Client: What surface of the target does this binder cover?

Consultant: It covers a patch of loops on a PAAR domain-containing protein from Burkholderiaceae. The loops present hydrophobic leucine, methionine and proline side chains, alongside stretches of backbone available for hydrogen bonding.

Client: Here is the target sequence: MKRYVILSGDKTTVGGTVQATVTTLQLNSVHVAHEDDAVACPACHSTGKIQCSGGPRLPMNGPDGRRIALHDDLCICGCQPPPRLVASQTVMGTGK

And here is the starting design, a 63-residue minibinder: SKHERLIALARKFNPMHAQFLRVFFKQQPGATLREAVEILEDVFNEPSEEEKRALREHEAKHD

Folding the sequences together gives this model.
Amino acid sequence: MKRYVILSGDKTTVGGTVQATVTTLQLNSVHVAHEDDAVACPACHSTGKIQCSGGPRLPMNGPDGRRIALHDDLCICGCQPPPRLVASQTVMGTGK
Amino acid sequence: SKHERLIALARKFNPMHAQFLRVFFKQQPGATLREAVEILEDVFNEPSEEEKRALREHEAKHD
């Protein structure tokens, strides 16, 4: 199964919301998220950051060389264990 | 250029595929048309058989 690309507005496993505001790619006019993009996390009342974890990855980066975020990447916030990102789409991804 | 022609062809089927190829070629300026078509088909779940055939025929003629 592919690991699909994370978009702005996608959720974490604890209800956090990904906030991607700058991108070189959009999927249906929605910004693609990258490593270090912010995640609003109401569960721990903090702003987290995306940390890309595991492979395979897409063969391209976003702004400033930051890796494109995928399903199951980490949200580094105040939660322990770190929440995982949940992709909302099944059009664009990588891996099998 | 070869890259711009492939991008223009992909745009006819799906602007999102064209945007992907433009970013890909910007980061991989030495990539062949075959490499680009293979990556696009691997990354996207939805290229129609018509699009796949058109892109593969184009890379075979111009790569």
């Amino acid at each position: 199964m592919k690991r699909y690309v994370i978009l702005s507005g996608d959720k974490t496993t604890v209800g956090g919301t990904v906030q991607a505001t700058v991108t070189t790619l959009q999927l249906n006019s929605v910004h693609v998220a990258h490593e270090d993009d912010a995640v609003a996390c109401p569960a721990c009342h903090s702003t987290g950051k995306i940390q890309c974890s595991g492979g395979p990855r897409l063969p391209m980066n976003g702004p400033d060389g930051r890796r494109i975020a995928l399903h199951d990447d980490l949200c580094i916030c105040g939660c322990q264990p770190p929440p995982r990102l949940v992709a909302s789409q099944t059009v664009m991804g990588t891996g099998k | 250029s070869k890259h711009e022609r492939l991008i223009a062809l992909a745009r006819k089927f799906n602007p999102m595929h064209a945007q992907f190829l433009r970013v890909f070629f910007k980061q991989q300026p030495g990539a062949t048309l075959r490499e680009a078509v293979e990556i696009l088909e691997d990354v996207f779940n939805e290229p129609s058989e018509e699009e796949k055939r058109a892109l593969r025929e184009h890379e075979a003629k111009h790569d």

How do they fit together?

Consultant: The binder's second helix lies against target Leu25, Leu27, Met60 and Met92. Its third helix and the following loop meet target Pro59 and Met92, and pair backbone to backbone with target Val91 and Gly93. All structures and effects on binding here are computed, not measured.

Client: The first step is Phe24Tyr, in the binder's second helix. What happens?

Consultant: Predicted binding is essentially unchanged. Either ring rests against target Met60, and the added hydroxyl finds no hydrogen-bond partner on the target. The starting design remains the running best.

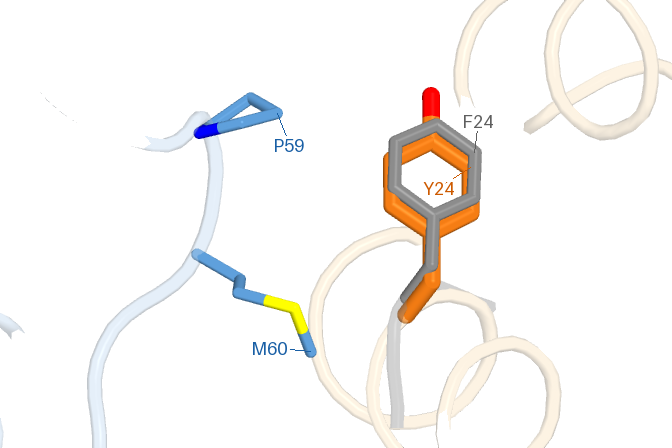
Phe24Tyr beside target Pro59 and Met60, with the old side chain in gray, the new one in orange and target residues in blue. These views use one predicted model apiece and draw its polar contacts as dashes; the description keeps to bonds found in a majority of the models.

Client: What about Asn45Thr, in the loop after the third helix?

Consultant: Predicted affinity stays about level, so the change is not kept. Threonine gives up asparagine's hydrogen bonds to target Lys2 and Tyr4, but still bonds to the backbone of Thr90 and Val91 and now leans against Val91. The losses and gains may offset each other.

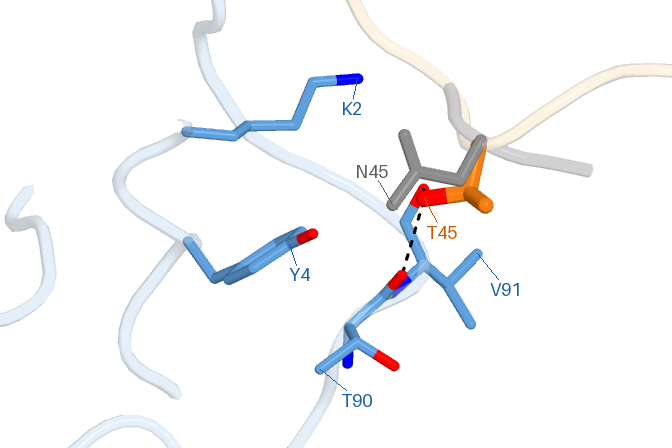
Asn45Thr with target Lys2, Tyr4, Thr90 and Val91.

Client: And Val23Tyr, in the second helix?

Consultant: That makes a poorer predicted binder. Valine sits against target Leu25 and Met60. Tyrosine keeps both, reaches Thr24 and hydrogen-bonds to the backbone of Asn61. These added contacts don't explain the drop, though the large ring may be awkward to accommodate. Valine stays.

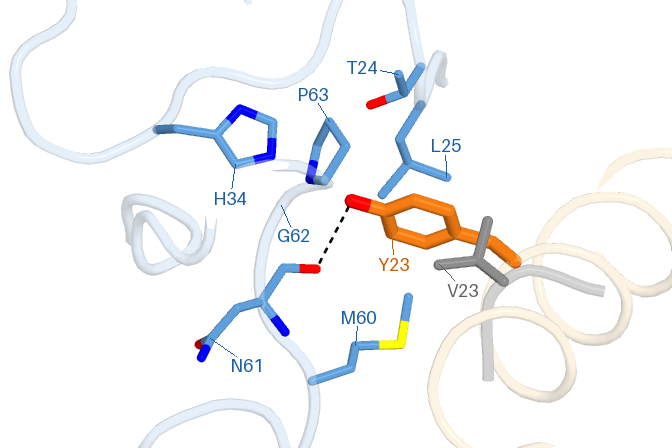
Val23Tyr among target Thr24, Leu25, Met60 and Asn61.

Client: How does Glu46Ser fare, in the loop after the third helix?

Consultant: It leaves predicted binding much as it was. Glutamate has no lasting contact with the target in this design, and serine only grazes target Val91, so little is traded. The start is still the running best.

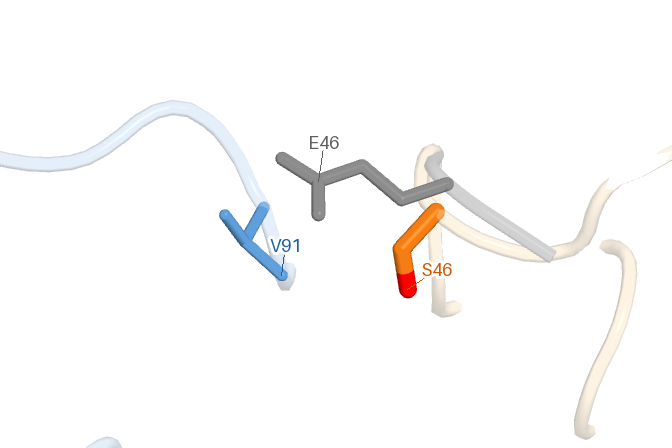
Glu46Ser near target Val91.

Client: What does Met16Asp do, in the second helix?

Consultant: Predicted binding is greatly improved. Aspartate keeps methionine's contact with target Leu27 and adds a hydrogen bond to the backbone of Asn28. A short carboxylate is well suited to accepting a bond from a backbone NH, which plausibly anchors this end of the helix. Nearby, binder Gln19 gains a bond to the backbone of target Thr24, although some contacts elsewhere are lost. The Asp16 design becomes the running best.

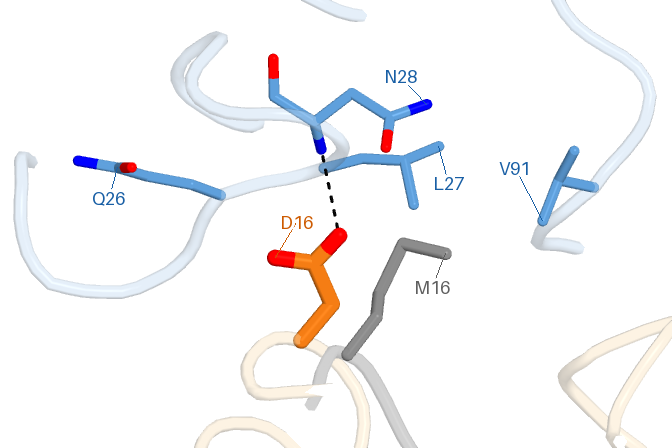
Met16Asp beside target Gln26, Leu27 and Asn28.

Client: On that design, what comes of Gln27Tyr, at the end of the same helix?

Consultant: Predicted affinity is lower, so glutamine stays. It hydrogen-bonds to the backbone of target Asn61 and Gly62, whereas tyrosine keeps only the Gly62 bond while lying against Met60 and Asn61. A flexible amide appears to match this backbone better than a rigid ring does.

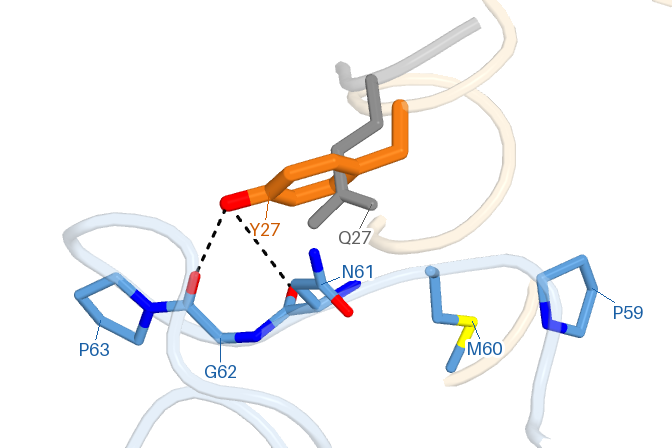
Gln27Tyr with target Met60, Asn61 and Gly62.

Client: And Phe20Tyr, in the middle of that helix?

Consultant: This change is expected to hurt, and it is dropped. Both rings contact target Met60 and Met92, so the contacts alone give no reason. One possibility is that the hydroxyl sheds water to enter a hydrophobic site and gets no hydrogen bond in return.

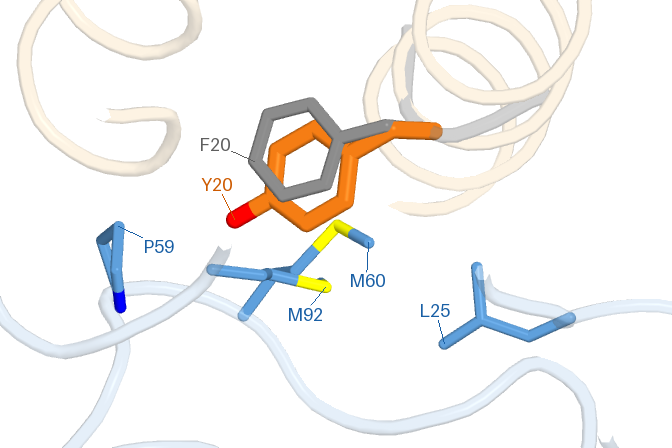
Phe20Tyr with target Leu25, Pro59, Met60 and Met92.

Client: The next step pairs Asp16Met with Phe44Ile, just past the third helix. What is the result?

Consultant: Predicted binding is sharply reduced. Methionine touches target Leu27 and Met92 but loses the bond to the Asn28 backbone. Isoleucine only brushes target Lys2, Val91 and Met92, where phenylalanine sits firmly against Met92. Undoing Asp16 probably accounts for much of the loss, and the share due to Ile44 can't be separated. Neither is kept.

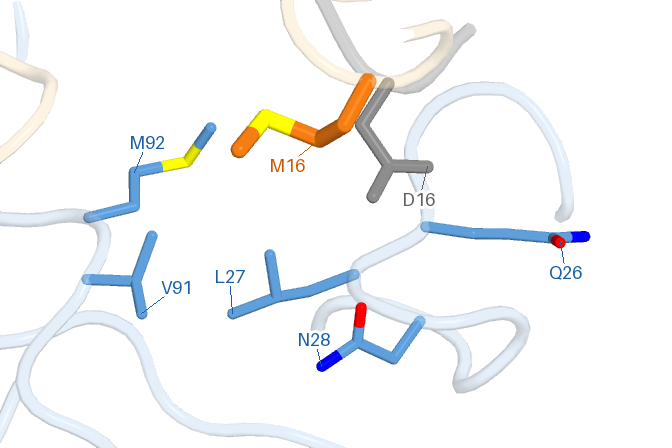
Asp16Met with target Leu27, Asn28 and Met92.

Client: What about Asp16Leu alone?

Consultant: It is inferior to the running best by the score. Leucine still contacts target Leu27, but the Asn28 bond disappears, as does the bond from binder Gln19 to target Thr24. Leucine is branched much like aspartate, so the comparison suggests that the polar end matters more than the shape. Asp16 stays.

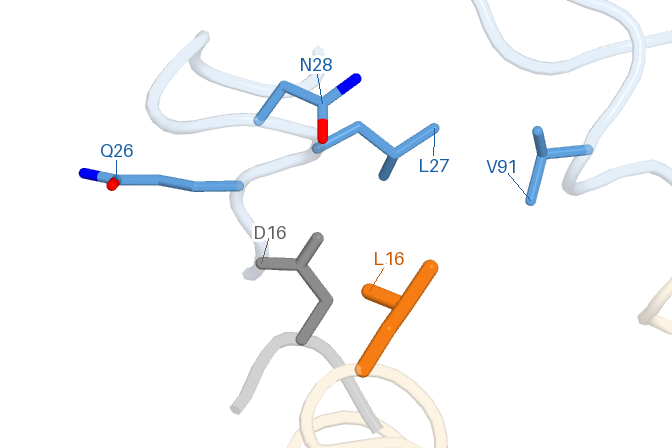
Asp16Leu beside target Gln26, Leu27 and Asn28.

Client: How does Val23Tyr do with Asp16 in place?

Consultant: Predicted affinity is lower here too. In this design valine contacts target Met60 and Pro63. Tyrosine keeps Pro63, reaches Leu25 and hydrogen-bonds to Thr24, but both it and binder Phe24 lose touch with target Met60. The compact valine seems the better fit in both backgrounds, and it is retained.

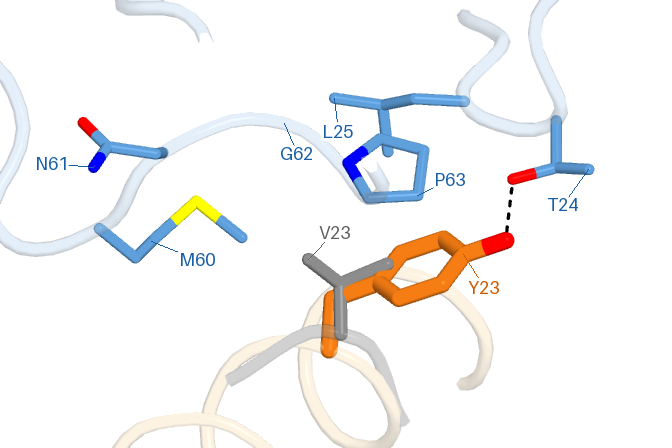
Val23Tyr among target Thr24, Leu25, Met60 and Pro63.

Client: What happens when Phe24Tyr comes with Gln28His, in the loop after the second helix?

Consultant: The pair gives a better predicted binder, and both changes enter the running best. Gln28 has no stable target contact, whereas histidine hydrogen-bonds to the backbone of target Pro59, presumably donating to its carbonyl. Tyr24 rests on target Pro59 as well as Met60. Since Phe24Tyr alone makes little difference in the starting design, histidine may be the main contributor, but no variant isolates it and the two could cooperate.

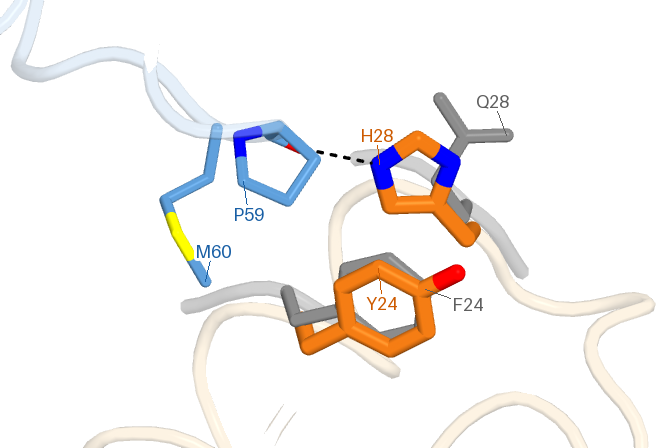
Phe24Tyr and Gln28His beside target Pro59 and Met60.

Client: From there, what about Asp16Tyr together with Val43Met, in the third helix?

Consultant: Predicted affinity is far lower, and both are set aside. Tyrosine spreads over target Gln26, Leu27 and Asn28 and bonds to Ser29, but lacks the bond to the Asn28 backbone. Methionine keeps valine's contacts with target Met92 and Gly93 and adds Leu58, Pro59 and Met60, while a backbone bond to Lys2 is lost. Losing aspartate is a likely cause, though extra bulk at binder position 43 may also cost something.

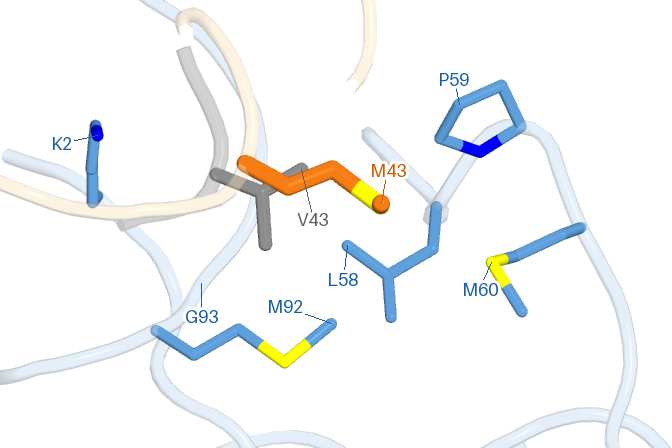
Val43Met with target Leu58, Pro59, Met60, Met92 and Gly93.

Client: And Asp42His, also in the third helix?

Consultant: There is no real shift in predicted binding, so Asp42 stays. Either residue bonds to target Lys2 through its own backbone, which needs no particular side chain. Histidine adds hydrogen bonds to target Thr94 and the backbone of Gly95, but these may merely replace bonds to water.

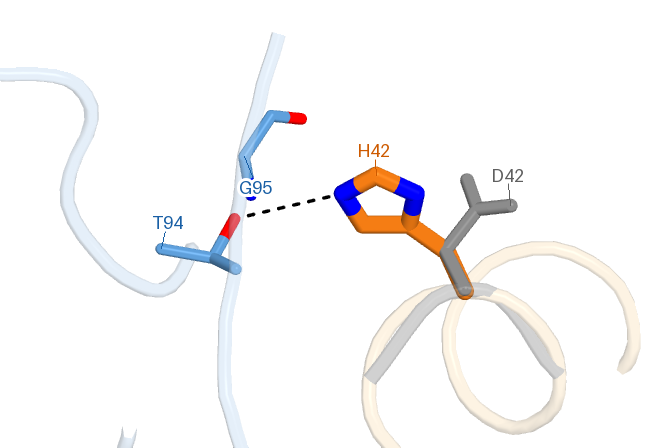
Asp42His near target Thr94 and Gly95.

Client: How does the pair Phe20Thr and Val43Tyr compare?

Consultant: It yields a much poorer predicted binder. The small threonine reaches only target Met60, where phenylalanine spans Leu25, Met60 and Met92. Tyr43 keeps the backbone pairing with target Gly93, but leaves Met92 for Leu58, Pro59, Thr94 and Gly95. Both positions thus let go of Met92, which may weaken the hydrophobic center of the interface. Neither change can be blamed alone, and the running best stands.

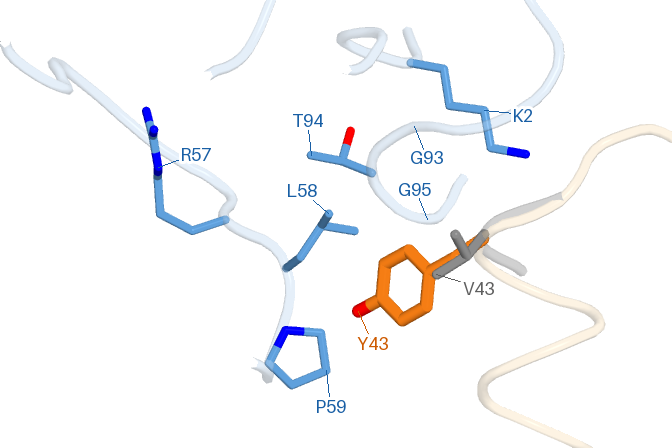
Val43Tyr with target Leu58, Pro59, Gly93, Thr94 and Gly95.

Client: What does Glu46Asn do, back in the loop after the third helix?

Consultant: It is expected to help, and it joins the running best. In this background glutamate lies against target Val91, and asparagine does the same. Meanwhile binder Tyr24 loses target Met60 and binder Asn45 loses its bond to target Tyr4, so the contacts don't explain the gain. Removing the charge may not be the whole reason either, since serine makes no clear difference in the starting design.

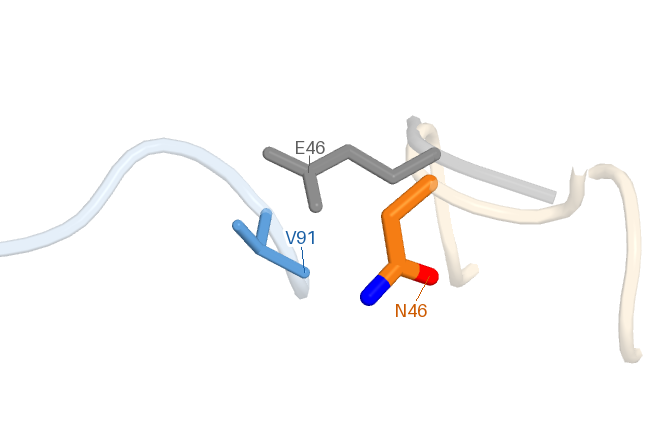
Glu46Asn beside target Val91.

Client: And Asp16Trp combined with Asn46Met?

Consultant: Predicted binding is greatly reduced, so neither is carried forward. Tryptophan touches target Leu27, Asn28 and Val91 without aspartate's backbone bond, and binder Gln19 again loses its bond to target Thr24. Met46 fails to hold asparagine's contact with target Val91. The result fits the other replacements of Asp16, although both changes may contribute.

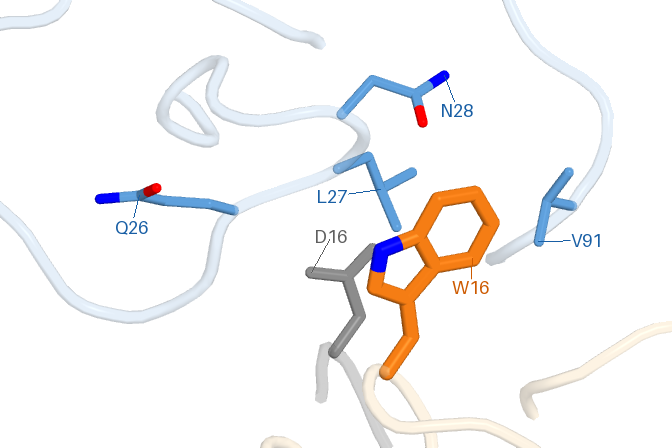
Asp16Trp with target Leu27, Asn28 and Val91.

Client: Which design is best overall?

Consultant: The one carrying Met16Asp, Phe24Tyr, Gln28His and Glu46Asn. Its predicted affinity is far higher than the start's, and its interface is modelled with confidence. Its sequence is: SKHERLIALARKFNPDHAQFLRVYFKQHPGATLREAVEILEDVFNNPSEEEKRALREHEAKHD

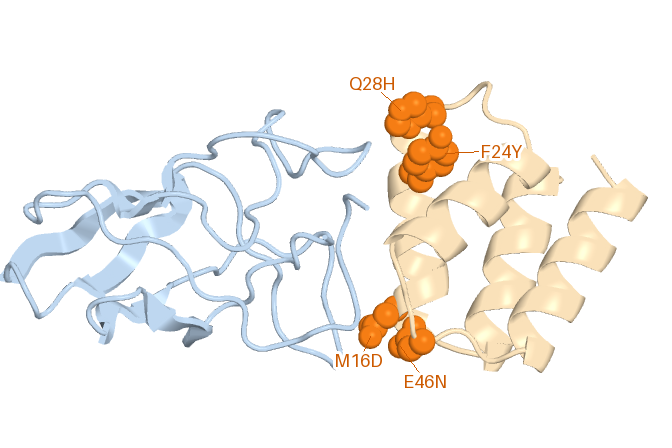
The whole final complex, with the target in pale blue, the binder in pale orange and side chains that differ from the start as orange spheres.

Client: So what does this target want from a binder?

Consultant: The predictions favor a hydrophobic center ringed by hydrogen bonds to the target's loop backbone. In the center, binder Phe20, Val23, Ile39, Val43 and Phe44 cover target Leu25, Leu58, Pro59, Met60 and Met92. Position 20 does better with a plain aromatic ring, and position 23 with a compact side chain.

At the rim, the clearest preference is for aspartate at binder position 16, bonded to the backbone of target Asn28. Binder Gln19 and Gln27 also reach target backbone, and Tyr24 and His28 are favored as a pair beside target Pro59. Binder positions 42 and 45 bond partly through their own backbone and tolerate the substitutions tried, while position 46 favors asparagine.

The predictions argue against hydrophobic or aromatic replacements for Asp16, and against tyrosine at binder positions 20, 23 and 27. Larger residues at 43 and isoleucine at 44 are doubtful, though seen only alongside other changes. On this surface, a side chain that touches more of the target often makes no better a predicted binder.